A tryptophan on a helix is the most distinctive residue of this site on the head-to-tail stopper of Acrocarpospora macrocephala. The site also takes in strands bearing aromatic and charged side chains, and a loop rich in leucine and proline.

Target sequence: MAGLPEIWLVHEVQVEPFAGAGAYGDTFGPAVTRAGFMEEKRRKIRDKNGAEVVSNSTFYTQLDHVADFPVGSRVAYAGRVSKVLTADRHDGAGLPLPSHLEVYLQ

Starting minibinder, 69 residues: LHFNPNLDFKFNLALYYAFETATSEAQFRAWLKIIRDAEIERNADDPDIDRLTDEMVEEALRLWLKAHQ

A model of the two together, with the target as the first chain:
């Protein structure tokens, strides 16, 4: 599958990928800009540990960007910064979808 | 087939992909059912959300059949 149609990826975010906890708090890699679609809709999801949490938005982007969005990454959009709760790889199972990444944001 | 801002992005994408890749009316109808059932399940807790309506499904089918006459 070729991924998401680029003409639908009408939003851009800046993401600082989480790079681990350090002595003075969390550390982050350099910010990168990524195109996608920002869906501002609250959803109840399960995080990486299986706990139920609420996301306030979902950023849909190309699967190739998965390394930019580890849990805890900071995503800036529209003057707000949100943390990545989880980033789910979607390979089209069960739906007729191209491969993509669903980034759930706090 | 047009992007519908009242429908979740995921289901707009699924409709687009199904329309572009289906090779028979039977396959397209099967995908429309799968997409609609998934939308209902995903939004079951939100009764005020716009859903993939019968009208939207019928229009998608009409356009697909017209494109394959």
């Amino acid at each position: 599958m070729a991924g998401l149609p680029e003409i639908w990826l009408v939003h851009e975010v800046q993401v600082e990928p989480f790079a681990g906890a350090g002595a003075y708090g969390d550390t982050f890699g350099p910010a990168v800009t990524r195109a996608g679609f920002m869906e501002e809709k609250r959803r109840k999801i399960r995080d990486k540990n299986g706990a139920e949490v609420v996301s306030n938005s979902t950023f849909y982007t190309q699967l190739d960007h998965v390394a930019d969005f580890p849990v805890g990454s900071r995503v800036a959009y529209a003057g707000r910064v949100s943390k990545v709760l989880t980033a789910d790889r979607h390979d089209g199972a069960g739906l007729p979808l191209p491969s993509h990444l669903e980034v759930y944001l706090q | 087939l047009h992007f519908n801002p009242n429908l979740d992005f995921k289901f707009n994408l699924a409709l687009y992909y199904a329309f572009e890749t289906a090779t028979s009316e039977a396959q397209f109808r099967a995908w429309l059912k799968i997409i609609r059932d998934a939308e209902i399940e995903r939004n079951a807790d939100d009764p005020d959300i716009d859903r993939l309506t019968d009208e939207m499904v019928e229009e998608a089918l009409r356009l697909w059949l017209k494109a394959h006459q």

All structures and binding outcomes here are computed predictions, not measurements. Each round mutates the best design so far, and its mutations are carried forward only where stated.

Would the F3N variant bind the target better or worse than the starting design?

Result: Better, by prediction, and F3N is carried forward. In the binder's opening loop, Phe3 rests against target Trp8 and Phe37, whereas Asn3 finds no lasting partner. Binder His2 now meets Trp8, and binder Arg42 hydrogen-bonds to target Tyr60. These changes may compensate, but they do not clearly explain the gain.

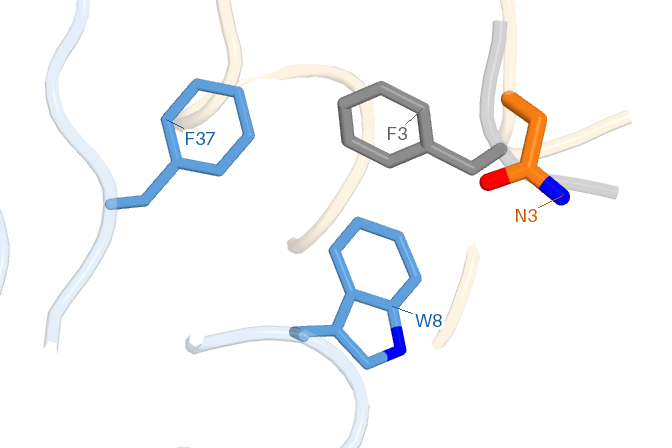
F3N beside target Trp8 and Phe37, with the old side chain gray, the new one orange and target residues blue. In every panel, a dashed line is a polar contact in that particular model; only those that persist from model to model count as bonds in the text.

Does D8S improve complementarity with the target?

Result: No, predicted binding worsens. Asp8, in the same binder loop, forms salt bridges with target Lys41 and Arg43, despite lying near the negative Glu39. Short, neutral serine only grazes Glu39 and Arg43, suggesting that the lost attraction outweighs any relief from repulsion.

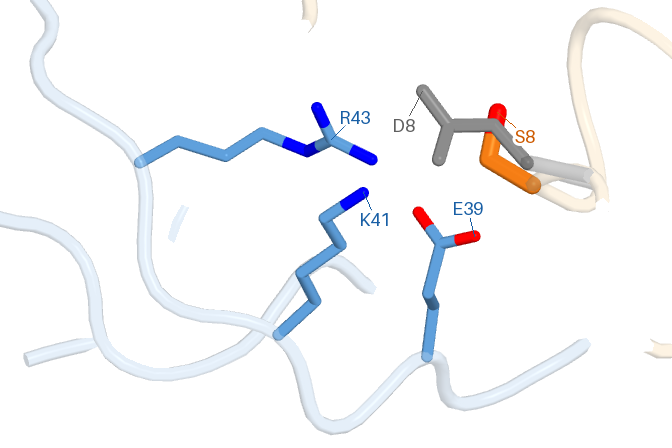
D8S with target Glu39, Lys41 and Arg43.

What's the binding verdict on D8V/K10M?

Result: Unfavorable, with far weaker binding predicted. The variant cannot be placed reliably on the target. It removes the charges of binder Asp8 and of Lys10, a first-helix residue that pairs with target Glu102. Losing these salt bridges is a plausible cause, though each mutation's share is unknown.

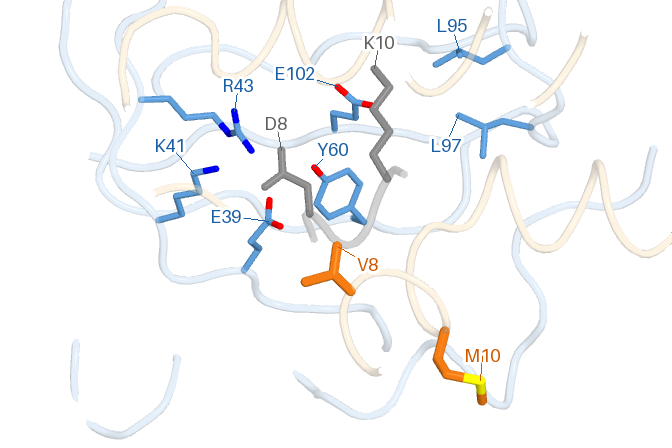
D8V/K10M laid onto the earlier pose, with target Glu39, Lys41, Arg43, Tyr60 and Glu102.

Is E58A a gain or a loss for binding?

Result: Seemingly neither, as the prediction is a wash. Position 58, in the binder's third helix, has no consistent contact with the target as either glutamate or alanine.

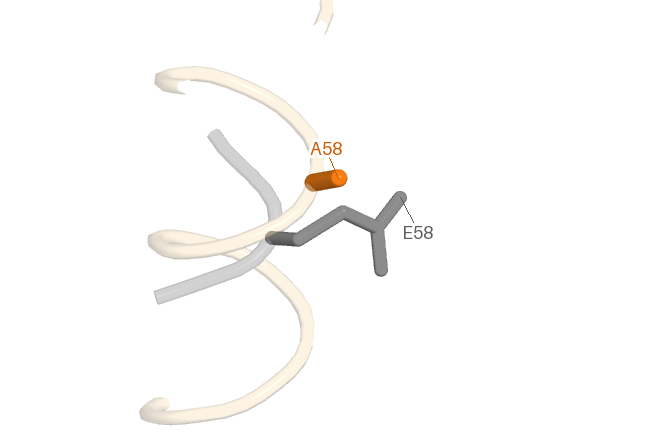
E58A, with no target residue close enough to draw.

Would Y16H/I34A/A44P bind better or worse than the best design so far?

Result: Predicted binding is better, and all three mutations are kept. In the binder's first helix, Tyr16 lies against target Trp8, while the smaller His16 ring meets Pro5 as well. Binder position 34 stays at the fringe near target Leu95, and loop position 44 stays out of steady contact. Binder Leu13 trades target Pro5 for Leu4 and Pro98. His16 is the most direct interface change, but it cannot be credited separately.

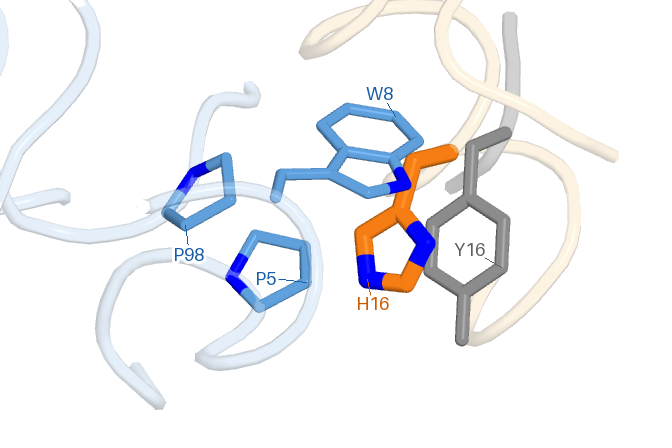
Y16H with target Pro5, Trp8 and Pro98.

Does L1I/N3T/F9Y improve the fit at the interface?

Result: No, modelled binding worsens greatly, and no dependable arrangement emerges. Binder Phe9 had nestled among target Trp8, Phe37 and Tyr60, with a backbone hydrogen bond to Glu39. An added hydroxyl may suit that aromatic pocket poorly, although binder positions 1 and 3, both near Trp8, could also contribute.

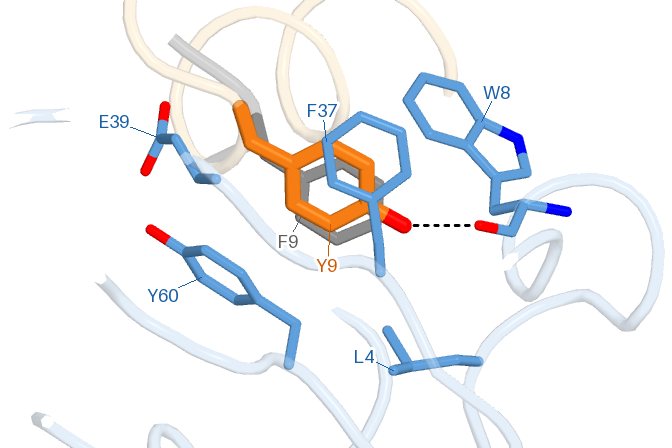
F9Y with target Leu4, Trp8, Phe37, Glu39 and Tyr60.

What's the verdict on D8N/I35P/N43H?

Result: Unfavorable, with much weaker binding expected. Binder Asn8 keeps aspartate's shape but loses its salt bridges. In the binder's second helix, Ile35 covers target Leu95, Pro96 and Leu97; proline reaches only Leu97 and may distort the helix. Binder His43 gains a hydrogen bond to target Arg43, evidently too little to rescue the combination.

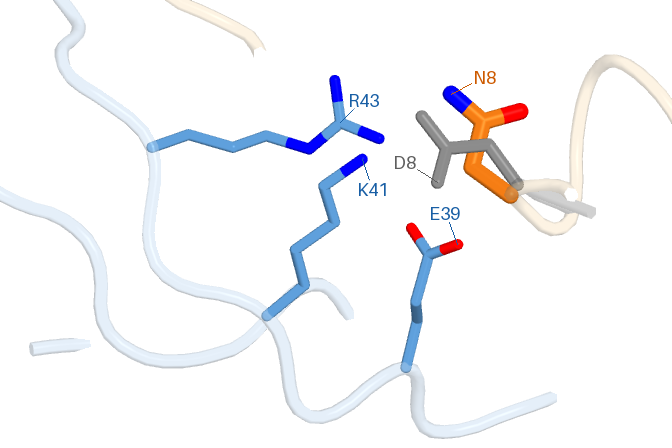
D8N with target Glu39, Lys41 and Arg43.

Would you call I35W a gain or a loss?

Result: Seemingly a large loss in predicted binding. Binder Trp35 retains target Leu95 and Leu97 but gives up Pro96, and binder Leu13 parts from target His100. The bulky indole probably fits this loop less well than isoleucine. Binder Glu39 also comes near the like-charged target Glu102.

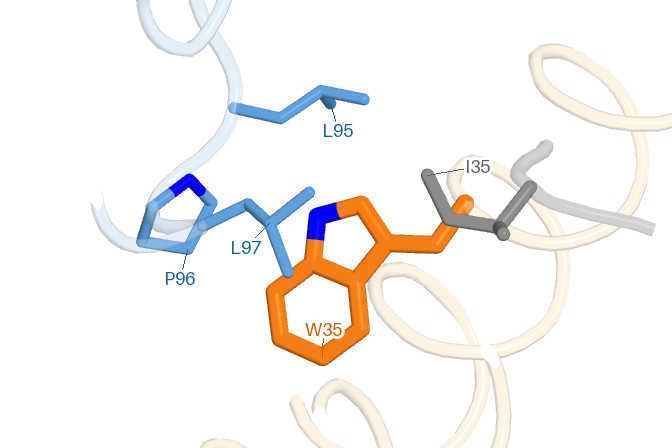
I35W with target Leu95, Pro96 and Leu97.

Would L1Y/F9D/L13I bind better or worse than the best design so far?

Result: Far worse in the prediction, which leaves the binder's placement uncertain. F9D puts a charge where a ring occupied the aromatic pocket, near target Glu39. L13I changes the branching of a side chain that had touched target Leu4, Leu97, Pro98 and His100. Either could hurt, and L1Y cannot be excluded.

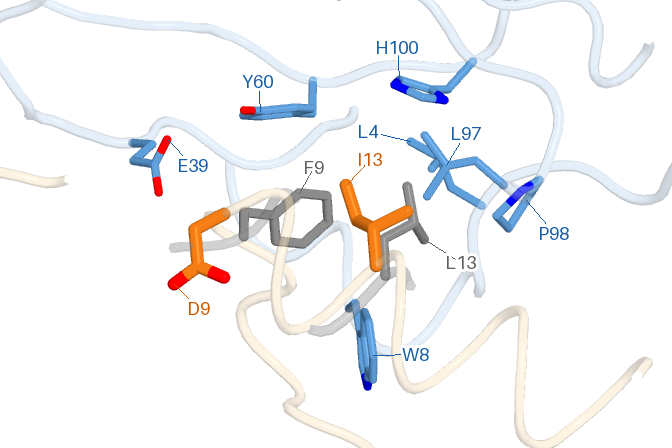
F9D/L13I laid onto the earlier pose, with target Trp8, Glu39, Tyr60, Leu97 and His100.

Does N3Y improve complementarity?

Result: No, computed binding is essentially unchanged. Binder Asn3 by now touches target Trp8, and tyrosine adds Phe37. As the earlier removal of phenylalanine suggested, a ring here need not bring a benefit.

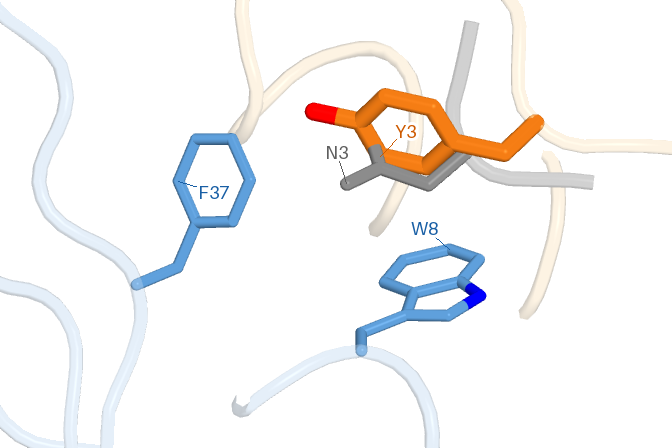
N3Y with target Trp8 and Phe37.

What's the binding verdict on A14F/I35R/N43D?

Result: Unfavorable, with weaker binding predicted. Binder Phe14 reaches target Pro96 and Leu97, where alanine only skimmed Leu97, and binder Asp43 forms a salt bridge with target Arg43. However, binder Arg35 hardly engages the loop that isoleucine covered. Losing that nonpolar fit may outweigh the additions.

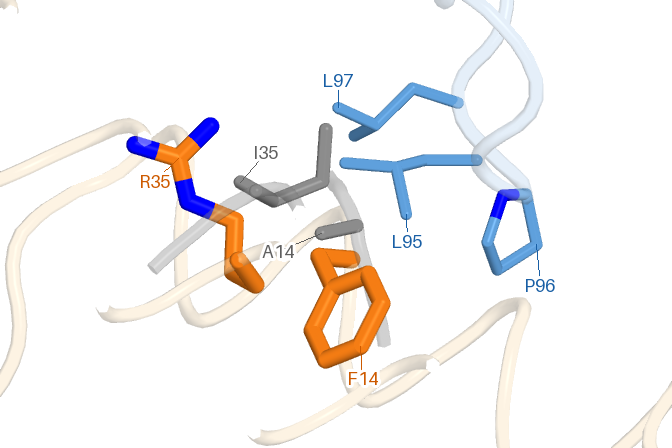
A14F/I35R with target Leu95, Pro96 and Leu97.

Is D8E/L13W/D48Q a gain or a loss, in your view?

Result: Seemingly a large loss, as modelled. Binder Glu8 preserves the salt bridges, and Trp13 adds target Pro5 and Trp8 to leucine's partners. Binder Gln48 loses only a marginal contact with target Lys41. Yet binder Asn3 and Asn12 leave Trp8, and binder His16 leaves Pro5. The larger side chains may displace their neighbours, but the contacts do not settle the cause.

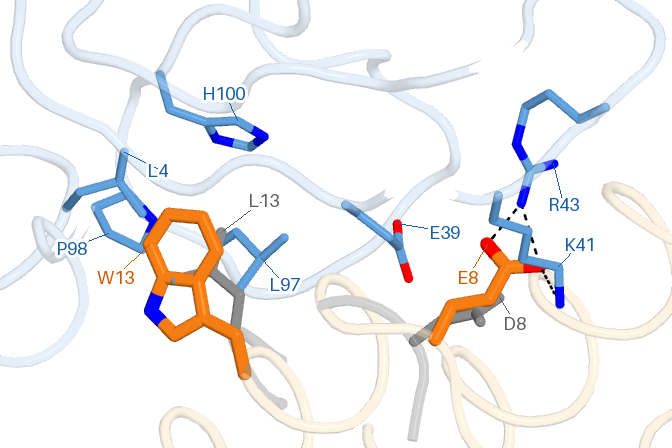
D8E/L13W with target Leu4, Lys41, Arg43, Leu97, Pro98 and His100.

Would K10R/A38G/D48T bind better or worse than the best design so far?

Result: Far worse, by prediction. Binder Arg10 keeps the salt bridge to target Glu102 and adds Tyr60, but the binder shifts. Its Gly38 loses alanine's contact with target Leu95, and its Thr48 has no steady partner. Arginine's bulk or glycine's tendency to loosen helices could be responsible.

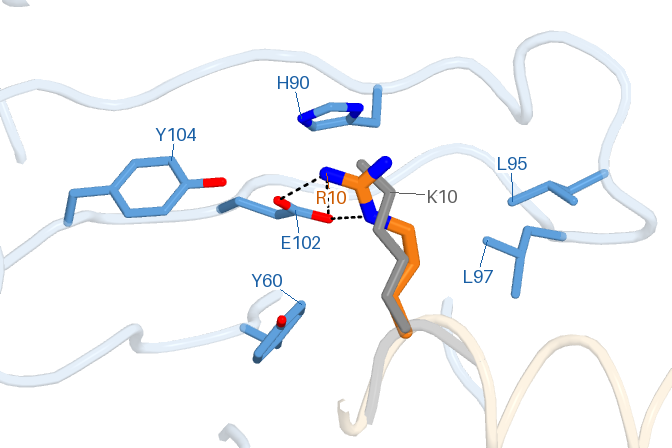
K10R with target Tyr60, His90, Leu95, Leu97, Glu102 and Tyr104.

Does N3Y/V57Q improve the fit to the target?

Result: No, expected binding stays about the same. Binder Tyr3 touches target Trp8, as asparagine does, and position 57 in the third helix makes no lasting target contact before or after.

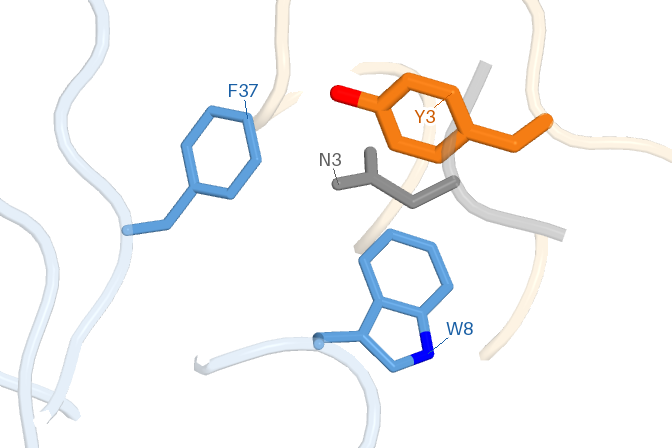
N3Y beside target Trp8 and Phe37.

What's the verdict on L13R?

Result: Unfavorable, with weaker computed binding. Binder Leu13 sits among target Leu4, Leu97, Pro98 and His100. Arginine leaves them for Trp8, and the binder moves, probably because a long, charged side chain is ill suited to this largely nonpolar hollow.

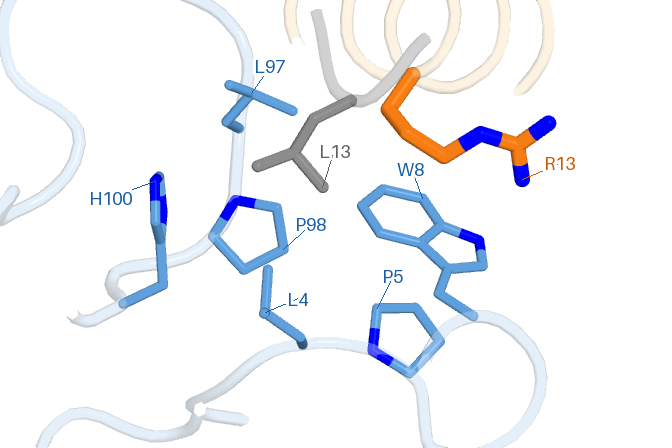
L13R with target Leu4, Pro5, Trp8, Leu97, Pro98 and His100.

Would you judge N3E/I35V a gain or a loss?

Result: Seemingly a loss in predicted binding. Binder Glu3 lets go of target Trp8, while the shorter Val35 keeps target Pro96 and Leu97 but misses Leu95. Either the new charge or the smaller hydrophobic surface might account for it.

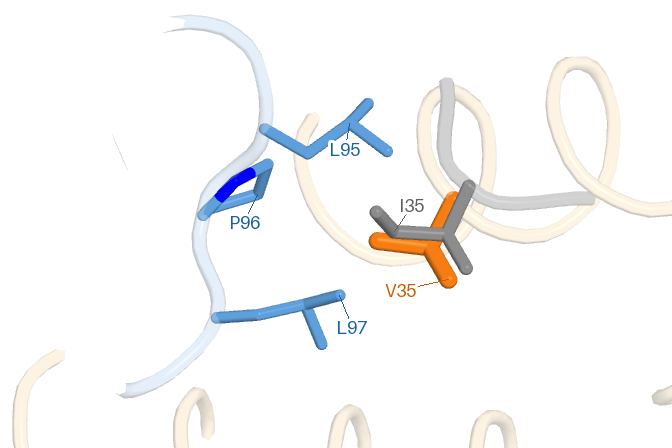
I35V with target Leu95, Pro96 and Leu97.

Would D8Q/N12I/L13M bind better or worse than the best design so far?

Result: It is predicted to bind far worse. Binder Gln8 offers target Arg43 a hydrogen bond in place of the salt bridges. Binder Ile12 stays against target Trp8, and binder Met13 gains Trp8 but loses target Pro98 and His100. The missing charge is a likely contributor, given D8S, but it is not isolated here.

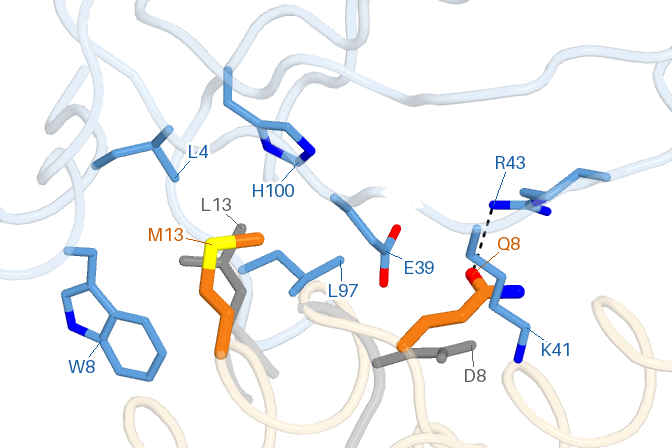
D8Q/L13M with target Leu4, Trp8, Glu39, Lys41, Arg43 and Leu97.

Does N3Y/N12H improve complementarity with the target?

Result: Yes, predicted binding improves, and both mutations are kept. Binder Tyr3 spans target Trp8 and Phe37, while His12, in the first helix, touches Trp8 more lightly than asparagine did. Binder Leu13 gains Trp8, and binder Ala14 settles against target Leu97. Since N3Y alone makes no real difference, the gain probably comes from His12 or its pairing with Tyr3, though the contacts do not show how.

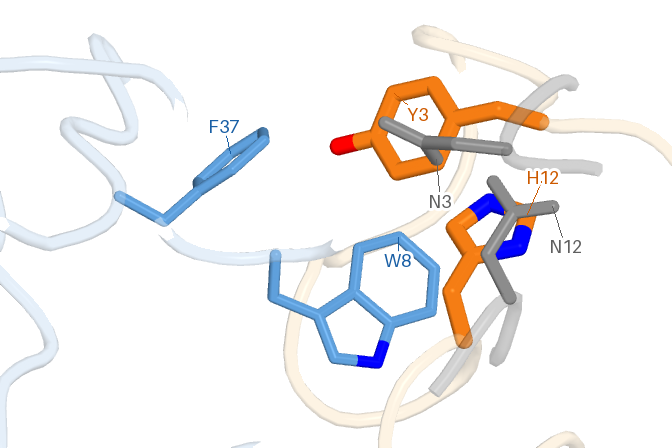
N3Y/N12H with target Trp8 and Phe37, the old binder laid onto the new pose.

This variant is the best overall. It differs from the start by F3Y/N12H/Y16H/I34A/A44P and is predicted to bind far better, with a confidently modelled interface.

Final sequence: LHYNPNLDFKFHLALHYAFETATSEAQFRAWLKAIRDAEIERNPDDPDIDRLTDEMVEEALRLWLKAHQ

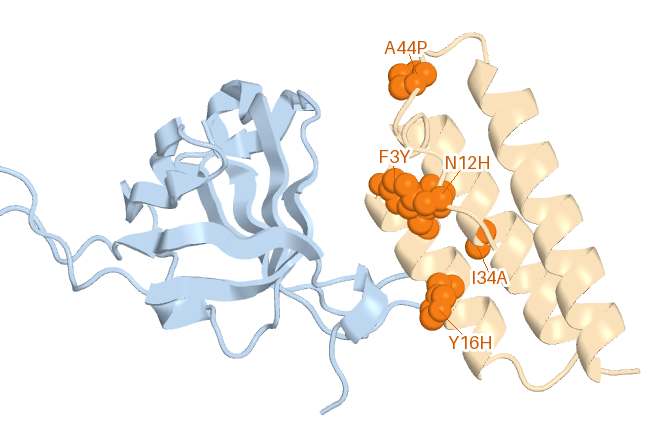
The whole final complex, with the target pale blue, the binder pale orange and side chains that differ from the start as orange spheres.

The predictions favor a binder whose first helix presents a closely fitted hydrophobic face. Phe9 occupies the pocket of target Trp8, Phe37 and Tyr60, while binder Leu13 fills the hollow by target Leu4, Leu97 and Pro98. Binder Tyr17, Ala18, Trp31 and Ile35 gather around target Pro96. Complementary charges flank this face, with binder Asp8 facing target Lys41 and Arg43, and binder Lys10 facing target Glu102.

The predicted gains leave those residues intact and all involve the rim around target Trp8. There, binder histidines at 12 and 16 are favored in the combinations tried, and position 3 accepts asparagine or tyrosine. Single mutations argue against trading the charge at binder position 8 for serine, putting arginine at 13, or enlarging 35 to tryptophan. Combined mutations warn, less specifically, against replacing Phe9 or Lys10 and against proline or glycine in the second helix. Overall, the predictions favor matching size and charge over simply adding contacts.